# Designing a minibinder against an IS200-like transposase domain

The target is the transposase IS200-like domain-containing protein from Bacteroidota.

Target sequence: MPVKRAIPPNNGMFFIIFIGYQWLSLMHTINEYDIIYKWFDHLKSNHHFINGYAIMPNQVHALISFINTTQSIDTIIGNDKRFMVYEIINRWKKI

Starting binder sequence: DDELEEQFRRAFRYLFGTLKELARRNSGRRVLPIRIYFLADDEERGRKLAEVIRKTAEELREELEELGVEIVFDFVVDAD

Predicted complex (target, then binder):
């Protein structure tokens, strides 16, 4: 019996936009943009596609195709945001 | 905040080019739903920028429909 996946609205193409956060400005100030690229690598390791992106001092825009997700997009993005914020603060402390 | 909005419009236009290329490659599908998951640090700023997104999507609607793209808004304000 084919099983309908419980998360159909969580797969597909999304414009993910972070805007206005102080942690983005901090990342720019301490020049730690590789945190964003590590986030993209994490998504790729989970078989998602980064179709395009734009990174600016106070904004991140990403066009992402989510494939076979088992968590909601809210959960995925929320966890990834928390991880990036933690990492930015840790790098700032070493300065 | 004119500079923030202008930077946003530039980023959206750039990524719209990427979207057009993907829509062209998706020849077997007539409709490509794209959700906008927008996270802002402040509710007032978020609402203002969500309106910019809505207006931009409406300005592009005919072109997007010709390409088989449907934009579905998911707006989230996250002060955390």
């Amino acid at each position: 019996m084919p099983v309908k996946r419980a998360i159909p609205p969580n797969n597909g193409m999304f414009f993910i936009i972070f805007i206005g956060y102080q942690w983005l400005s901090l990342m720019h100030t301490i020049n730690e943009y590789d945190i964003i690229y590590k986030w993209f690598d994490h998504l790729k390791s989970n078989h998602h596609f980064i179709n395009g992106y734009a990174i600016m001092p106070n904004q991140v825009h990403a066009l992402i195709s989510f494939i076979n997700t088992t968590q909601s997009i809210d959960t995925i993005i929320g966890n990834d945001k928390r991880f990036m914020v933690y990492e930015i603060i840790n790098r700032w402390k070493k300065i | 905040d004119d500079e923030l909005e202008e930077q946003f419009r530039r980023a959206f236009r750039y990524l719209f080019g990427t979207l057009k290329e993907l829509a062209r490659r998706n020849s077997g599908r007539r409709v490509l739903p794209i959700r906008i998951y927008f996270l802002a640090d402040d509710e007032e700023r978020g609402r203002k920028l969500a309106e910019v997104i809505r207006k931009t999507a409406e300005e592009l609607r005919e072109e997007l429909e010709e390409l088989g793209v449907e934009i579905v808004f998911d707006f989230v304000v996250d002060a955390d």

Every structure and outcome here is computed, with effects judged by comparing predicted interfaces, and none is measured.

## Step 1: F8I, R35D, L39N

Do F8I, R35D and L39N strengthen predicted binding? No, it gets weaker.

In the binder's first helix, Ile8 trades phenylalanine's contacts with target Ile17 and His61 for Ile19. On its first strand, Asp35 gains a salt bridge to target Arg5, while Asn39 keeps its backbone hydrogen bonds but loses target Ile77. A polar amide may suit that hydrophobic spot poorly, though the three effects cannot be separated. The starting design remains the incumbent, the best so far.

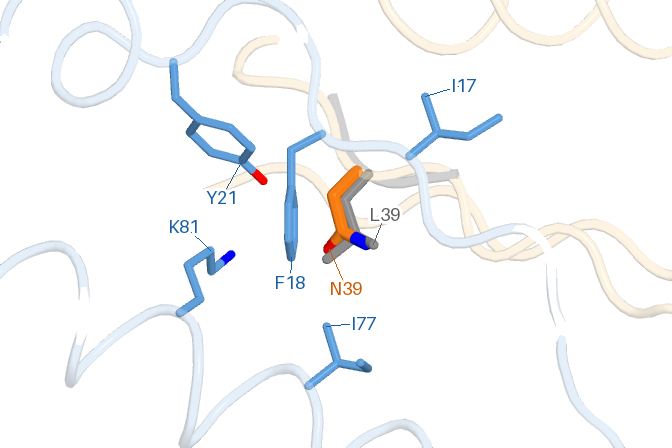
L39N near target Phe18, Tyr21 and Ile77, with the old side chain gray, the new one orange and target residues blue. Dashes in these pictures mark polar contacts in a single prediction; the discussion ignores those that don't recur across predictions.

## Step 2: Q7M, I36R, A40Q

Relative to the incumbent, is the Q7M, I36R, A40Q variant predicted to bind more tightly or more loosely? More loosely.

Met7 reaches target Met56 and Pro57, but the pose shifts. Arg36 touches target Ile17 in place of Phe15, and Gln40 loses alanine's backbone hydrogen bond to target Tyr21. A charge in this hydrophobic stretch of strand is one plausible cost.

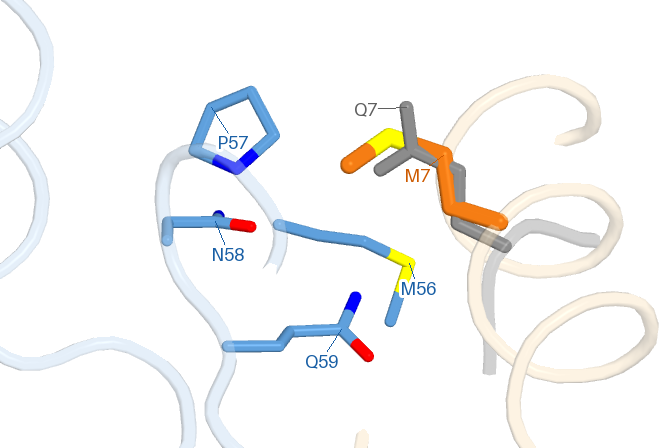
Q7M near target Met56, Pro57, Asn58 and Gln59.

## Step 3: I34V

Would I34V make predicted binding weaker or stronger? Stronger, most likely.

Ile34, on the first strand, rests against target Met13. Valine keeps that contact and adds target Phe15. It is still branched and hydrophobic but one carbon smaller, which may let it sit more snugly. This variant becomes the incumbent.

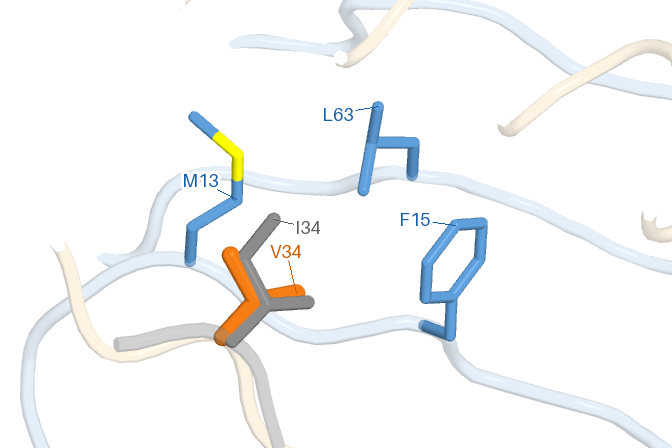
I34V near target Met13, Phe15 and Leu63.

## Step 4: L15Y

Does L15Y strengthen modelled binding? No, it gets much weaker.

Leu15, in the first helix, lies against target Phe15, Gly52, Tyr53 and His61. Tyrosine keeps all of these and adds hydrogen bonds to the target backbone, yet binder Leu4 and Phe8 lose contacts. The larger ring may dislodge the start of the helix, so extra hydrogen bonds are no guarantee of a better fit.

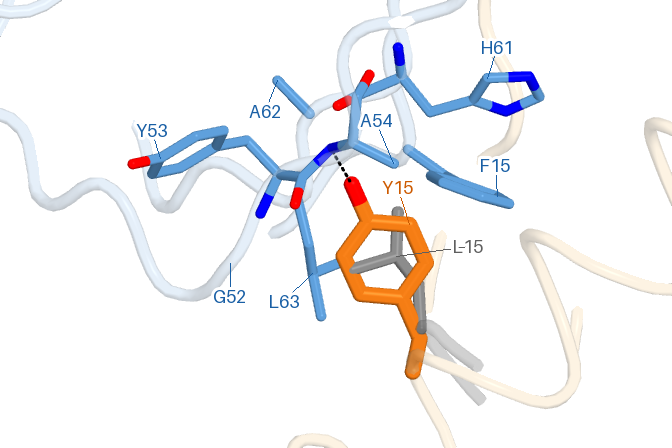
L15Y near target Phe15, Gly52, Tyr53, Ala54 and His61.

## Step 5: Y37A, D41E, D78S

Is the Y37A, D41E, D78S variant predicted to be a tighter or a looser binder than the incumbent? Much looser.

Ala37 keeps the strand's backbone pairing but gives up tyrosine's packing against target Ile16, Ile73, Asp74 and Ile77, and its hydrogen bond to Asp74. Glu41 loses a backbone bond to target Ile19, and Ser78 loses the salt bridge to target Lys81. Uncovering the hydrophobic patch is a likely cost, though it is not isolated here.

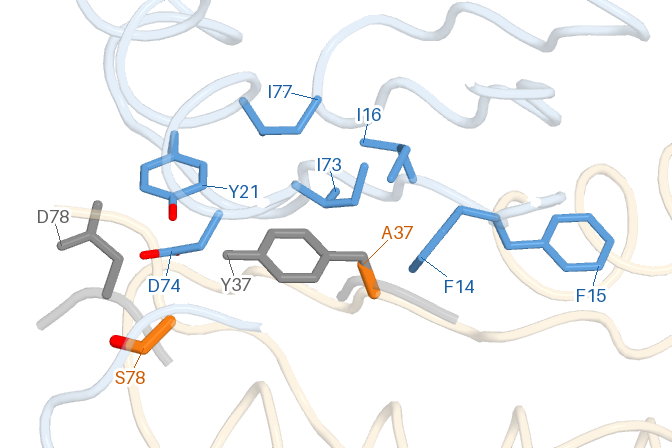
Y37A and D78S near target Ile16, Tyr21, Ile73, Asp74 and Ile77.

## Step 6: Y37L

Would the Y37L variant be expected to bind more weakly or more strongly? Probably neither; the two are roughly equal.

Leucine loses the hydrogen bond to target Asp74 and the contact with Ile73, but still covers target Ile16, Asp74 and Ile77. This suggests that hydrophobic bulk matters more here than the hydroxyl. The incumbent keeps Tyr37.

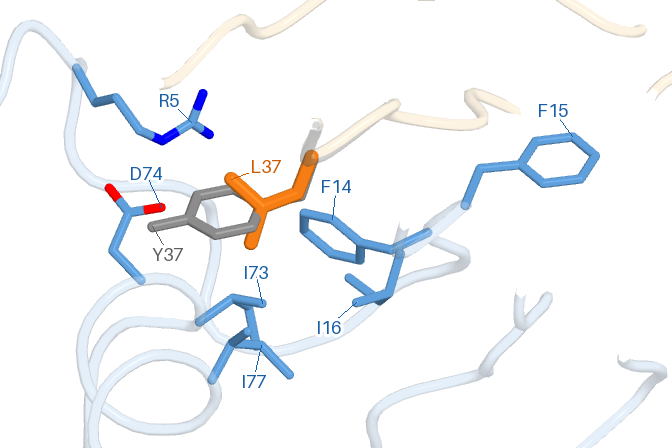
Y37L near target Ile16, Ile73, Asp74 and Ile77.

## Step 7: Y14K, A40Q, L49A

Do Y14K, A40Q and L49A strengthen predicted binding? No, it gets far weaker.

Lys14 gains a hydrogen bond to the backbone of target Tyr53, and Gln40 swaps its backbone bond to target Tyr21 for packing. Ala49, in the second helix, hardly reaches target Ile19, which binder Leu4 and Phe8 also leave. Losing this shared cover of Ile19 may explain the drop.

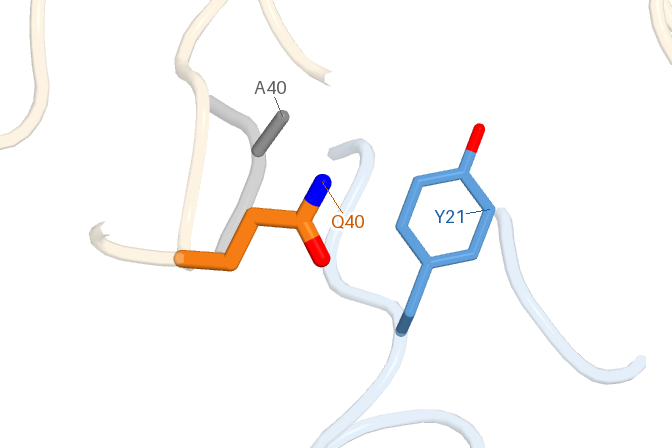
A40Q near target Tyr21, with the old binder laid onto the new pose.

## Step 8: L39I

Compared with the incumbent, is the L39I variant a tighter or a looser binder in the prediction? Looser.

Isoleucine preserves the backbone pairing and the packing against target Phe18 and Tyr21, but misses Ile77, as asparagine did. The two side chains are isomers, so shape seems to matter: leucine branches farther from the backbone and may reach across better.

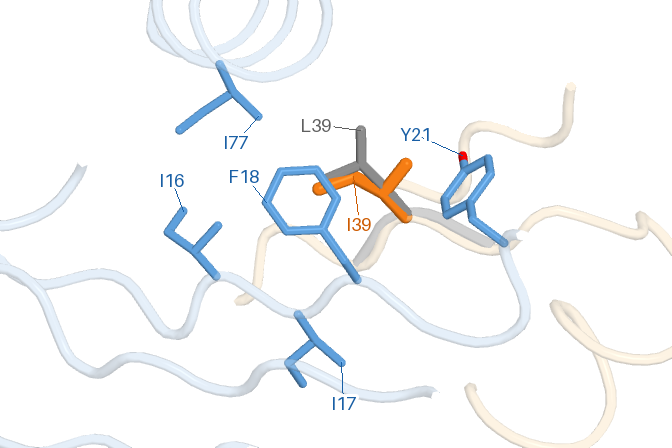
L39I near target Phe18, Tyr21 and Ile77.

## Step 9: F8L, D78S, A79P

Would F8L, D78S and A79P leave predicted binding weaker or stronger? Stronger, most likely.

Leu8 keeps target Ile19 but releases Ile17 and His61. On the second strand, Ser78 replaces the salt bridge with hydrogen bonds to target Tyr21 and Lys81. Pro79 only grazes Tyr21 but may stiffen the tail. Ser78 made no such bonds in step 5, so its role seems to depend on context. All three mutations enter the incumbent.

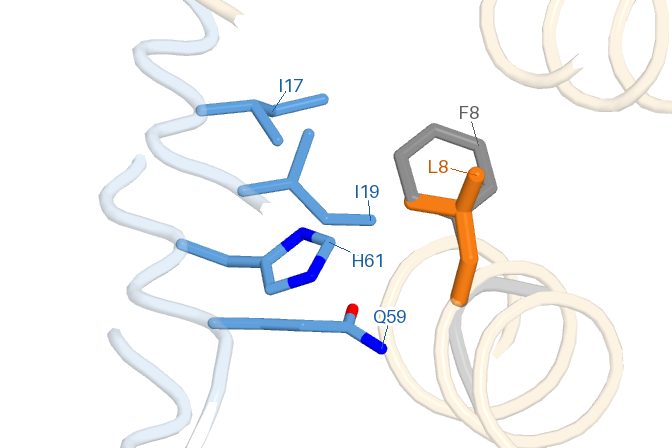
F8L near target Ile17, Ile19, Gln59 and His61.

## Step 10: L4I, R35K, S78P

Do L4I, R35K and S78P strengthen computed binding? No, it becomes much weaker.

Ile4 moves from target Ile19 and Asn58 to Tyr21, while Lys35 keeps arginine's contacts. Pro78, with neither a hydroxyl nor a backbone NH, loses serine's hydrogen bonds, and those from binder Ala40 and Asp80 go too. The changes at 4 and 78 are the likelier causes.

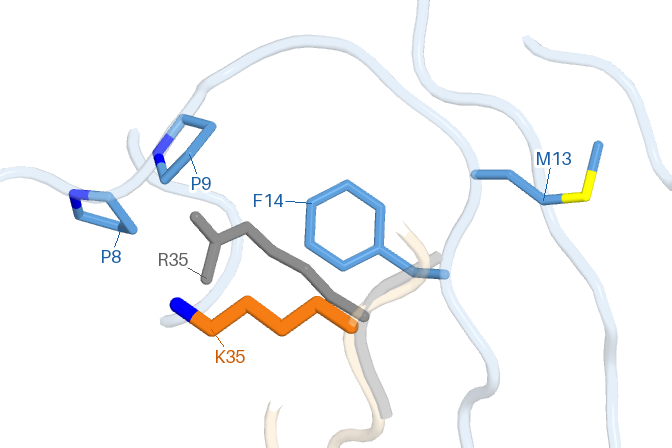
R35K near target Pro9, Met13 and Phe14.

## Step 11: S78W

Relative to the incumbent, is the S78W variant modelled as tighter or looser? Looser.

Tryptophan packs against target Phe18 and Lys81 but loses serine's hydrogen bonds to Tyr21 and Lys81. Binder Asp80 also loses its bond to Lys81. Added bulk apparently cannot make up for this polar network.

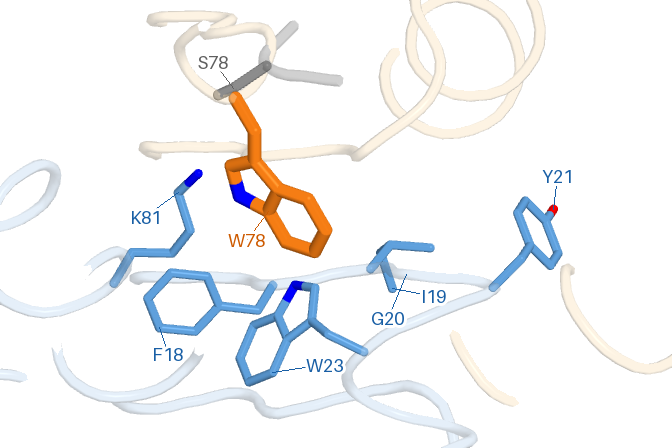
S78W near target Phe18, Tyr21 and Lys81.

## Step 12: L15M, I36K, D80E

Would the L15M, I36K, D80E variant be predicted to bind more weakly or more strongly? Far more weakly, most likely.

Met15 extends leucine's contacts to target Ala62 and Leu63, Lys36 stays against target Phe15, and Glu80 keeps its backbone bond to target Lys81. Binder Ser78 loses a backbone bond, but the contacts do little to explain so large a drop. As in step 2, burying a charge at position 36 may be costly.

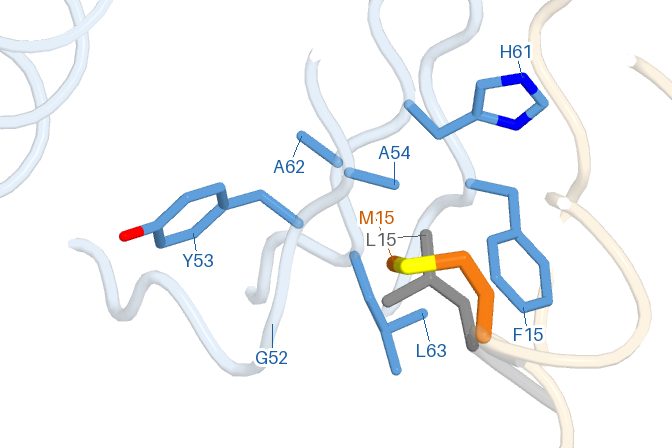
L15M near target Phe15, Tyr53, His61, Ala62 and Leu63.

## Step 13: Q7E, R35G, D41P

Do Q7E, R35G and D41P strengthen predicted binding? Yes, they do.

Glu7 adds a hydrogen bond to target Asn58. Gly35 gives up packing against target Phe14 but keeps the backbone bonds to Met13 and Phe15, so the pairing needs no side chain here. Pro41 holds aspartate's contacts with target Gly20 and Tyr21 and may steady the loop. The three join the incumbent and share the credit.

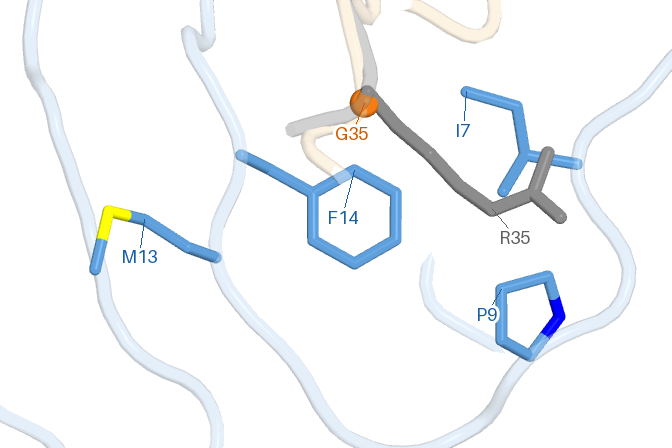
R35G near target Pro9, Met13 and Phe14.

## Step 14: L39F, A40D, P41S

Against the incumbent, is the L39F, A40D, P41S variant expected to be tighter or looser? Looser.

Phe39 retains leucine's partners, including target Ile77, and Asp40 keeps the backbone bond to target Tyr21. Ser41 loses target Gly20, while binder Tyr37 loses target Ile77 and its hydrogen bond to Asp74. The new ring may crowd Tyr37, though the other mutations could contribute.

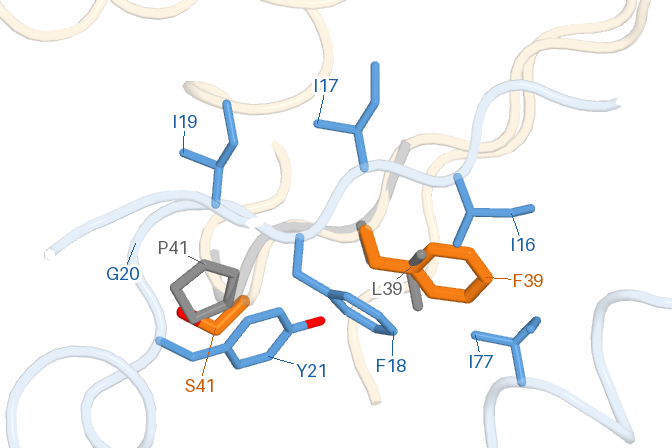
L39F and P41S near target Phe18, Gly20, Tyr21 and Ile77.

## Step 15: F38W, A40G, F73M

Would F38W, A40G and F73M make modelled binding weaker or stronger? Much weaker, most likely.

Trp38 lies on target Ile17 and Ile19, as phenylalanine did. Gly40 loses the backbone bond to target Tyr21, and Met73 replaces a residue that scarcely met the target. Binder Leu4 and Glu7 both let go of target Asn58. An oversized ring or a more flexible strand end could be responsible.

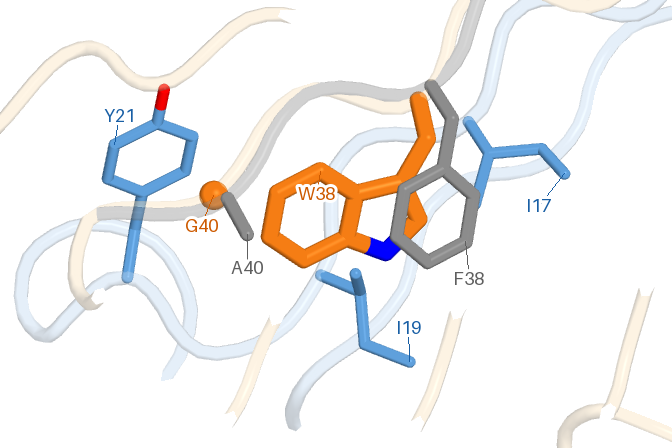
F38W and A40G near target Ile17, Ile19 and Tyr21.

## Step 16: P41H, F73V, D74Y

Do P41H, F73V and D74Y strengthen predicted binding? No, it weakens.

On the second strand, Tyr74 gains packing against target Pro8 and Phe14, while Val73 stays peripheral. His41 only brushes target Gly20 and Tyr21, and the binder's tail loses contacts with Tyr21 and Lys81. The new packing may not repay the losses around Tyr21.

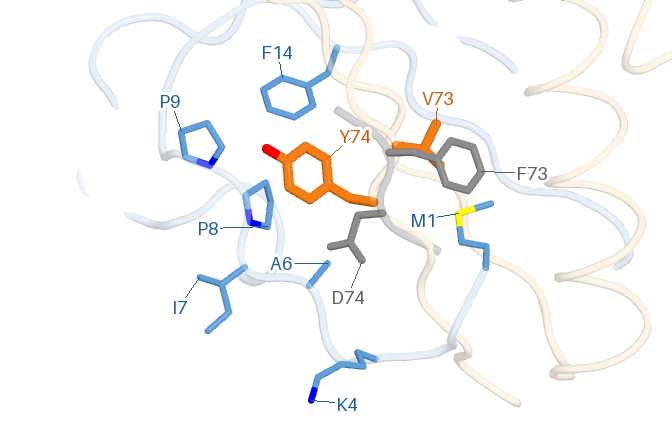
D74Y and F73V near target Met1, Pro8 and Phe14.

## Step 17: T18I, Y37L, V72Q

Is the T18I, Y37L, V72Q variant predicted to be tighter or looser than the incumbent? Tighter.

Ile18 keeps threonine's contacts with target Asn51 and Leu63, offering the latter a more hydrophobic partner. Leu37 loses the hydrogen bond to target Asp74 but adds Ile73, and Gln72 leaves target Ile7. The gain comes even though binder Asp74 now lies near the like-charged target Asp74. Y37L alone was neutral earlier, so Ile18 is a plausible but unproven contributor. All three are carried forward.

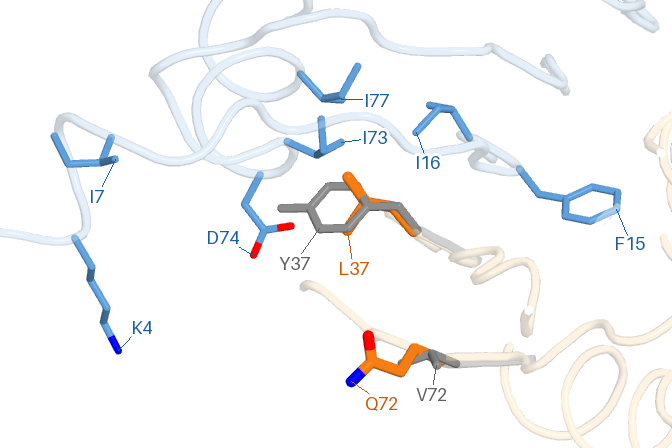
Y37L and V72Q near target Ile7, Ile16, Ile73, Asp74 and Ile77.

## Step 18: L4Y, A11L, S78P

Would the L4Y, A11L, S78P variant bind more weakly or more strongly in the model? More weakly, most likely.

Leu11 extends alanine's contact with target His61 to Ala54, Met56 and Gln59. However, Tyr4 loses target Ile19, Pro78 again loses its hydrogen bonds, and binder Asp80 leaves target Gln22. These losses may mask any benefit from Leu11.

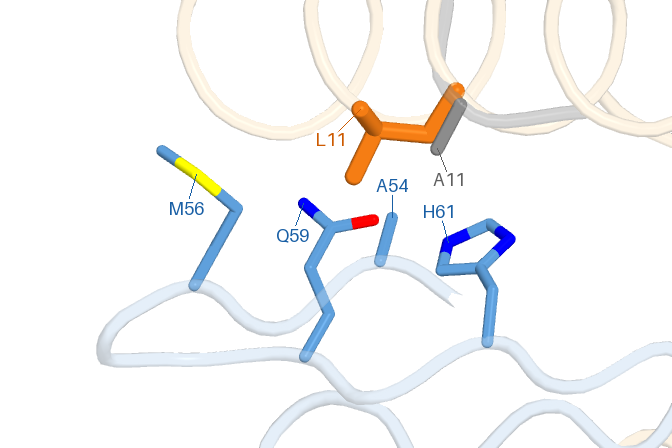
A11L near target Ala54, Met56, Gln59 and His61.

## Step 19: E7M, P41F, P79W

Do E7M, P41F and P79W strengthen predicted binding? No, it gets weaker.

Met7 packs against target Met56, which glutamate now only grazes. Phe41 adds a backbone bond to target Ile19, and binder Asp80 gains a salt bridge to target Lys81. Yet Trp79 loses proline's backbone bond to Lys81, and Ser78 loses hydrogen bonds to Tyr21 and Lys81. Disturbing the tail again seems costly.

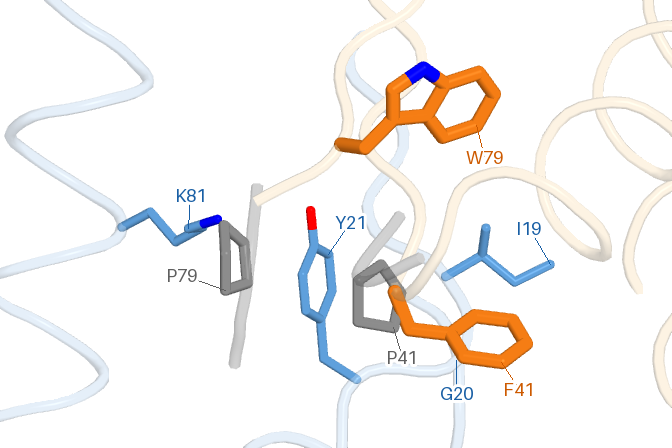
P41F and P79W near target Ile19, Gly20, Tyr21 and Lys81.

## The resulting design

The overall best is the incumbent from step 17, carrying Q7E, F8L, T18I, I34V, R35G, Y37L, D41P, V72Q, D78S and A79P. Its interface is confidently modelled, and it is predicted to bind far better than the starting design.

Final sequence: DDELEEELRRAFRYLFGILKELARRNSGRRVLPVGILFLAPDEERGRKLAEVIRKTAEELREELEELGVEIQFDFVVSPD

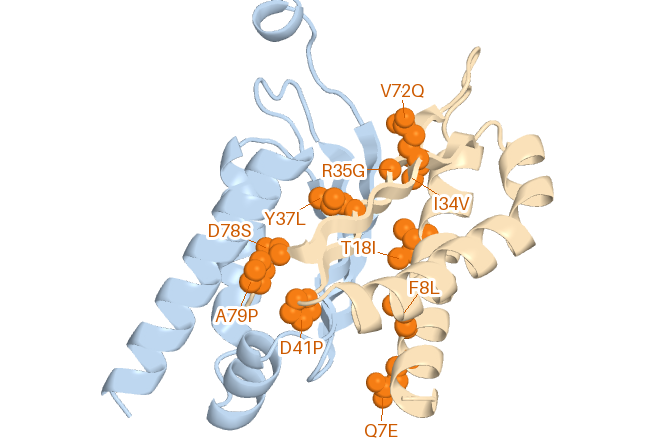
The whole final complex, with the target pale blue, the binder pale orange and side chains that differ from the start as orange spheres.

## What this target wants from a binder

The predictions favor a strand that pairs, through binder positions 35, 37 and 39, with the backbone of target Met13 to Ile19. Glycine suffices at 35, while 37 suits leucine or tyrosine and 39 suits leucine, both covering target Ile77. Hydrophobic Val34, Ile36 and Phe38 cover the other face of the target strand.

From the helices, the predictions favor aliphatic side chains: Leu15 and Ile18 on the patch around target Phe15 and Leu63, and Leu4, Leu8 and Leu49 around target Ile19. Near target Tyr21 and Lys81, they favor a small, hydrogen-bonding Ser78, with Ala40, Pro41 and Pro79 nearby.

The clearest things to avoid are tyrosine at 15, isoleucine at 39 and tryptophan at 78, each predicted to weaken binding on its own. Positive charge at 36, proline at 78 and alanine at 37 or 49 also look unfavorable, though each was tested only alongside other mutations.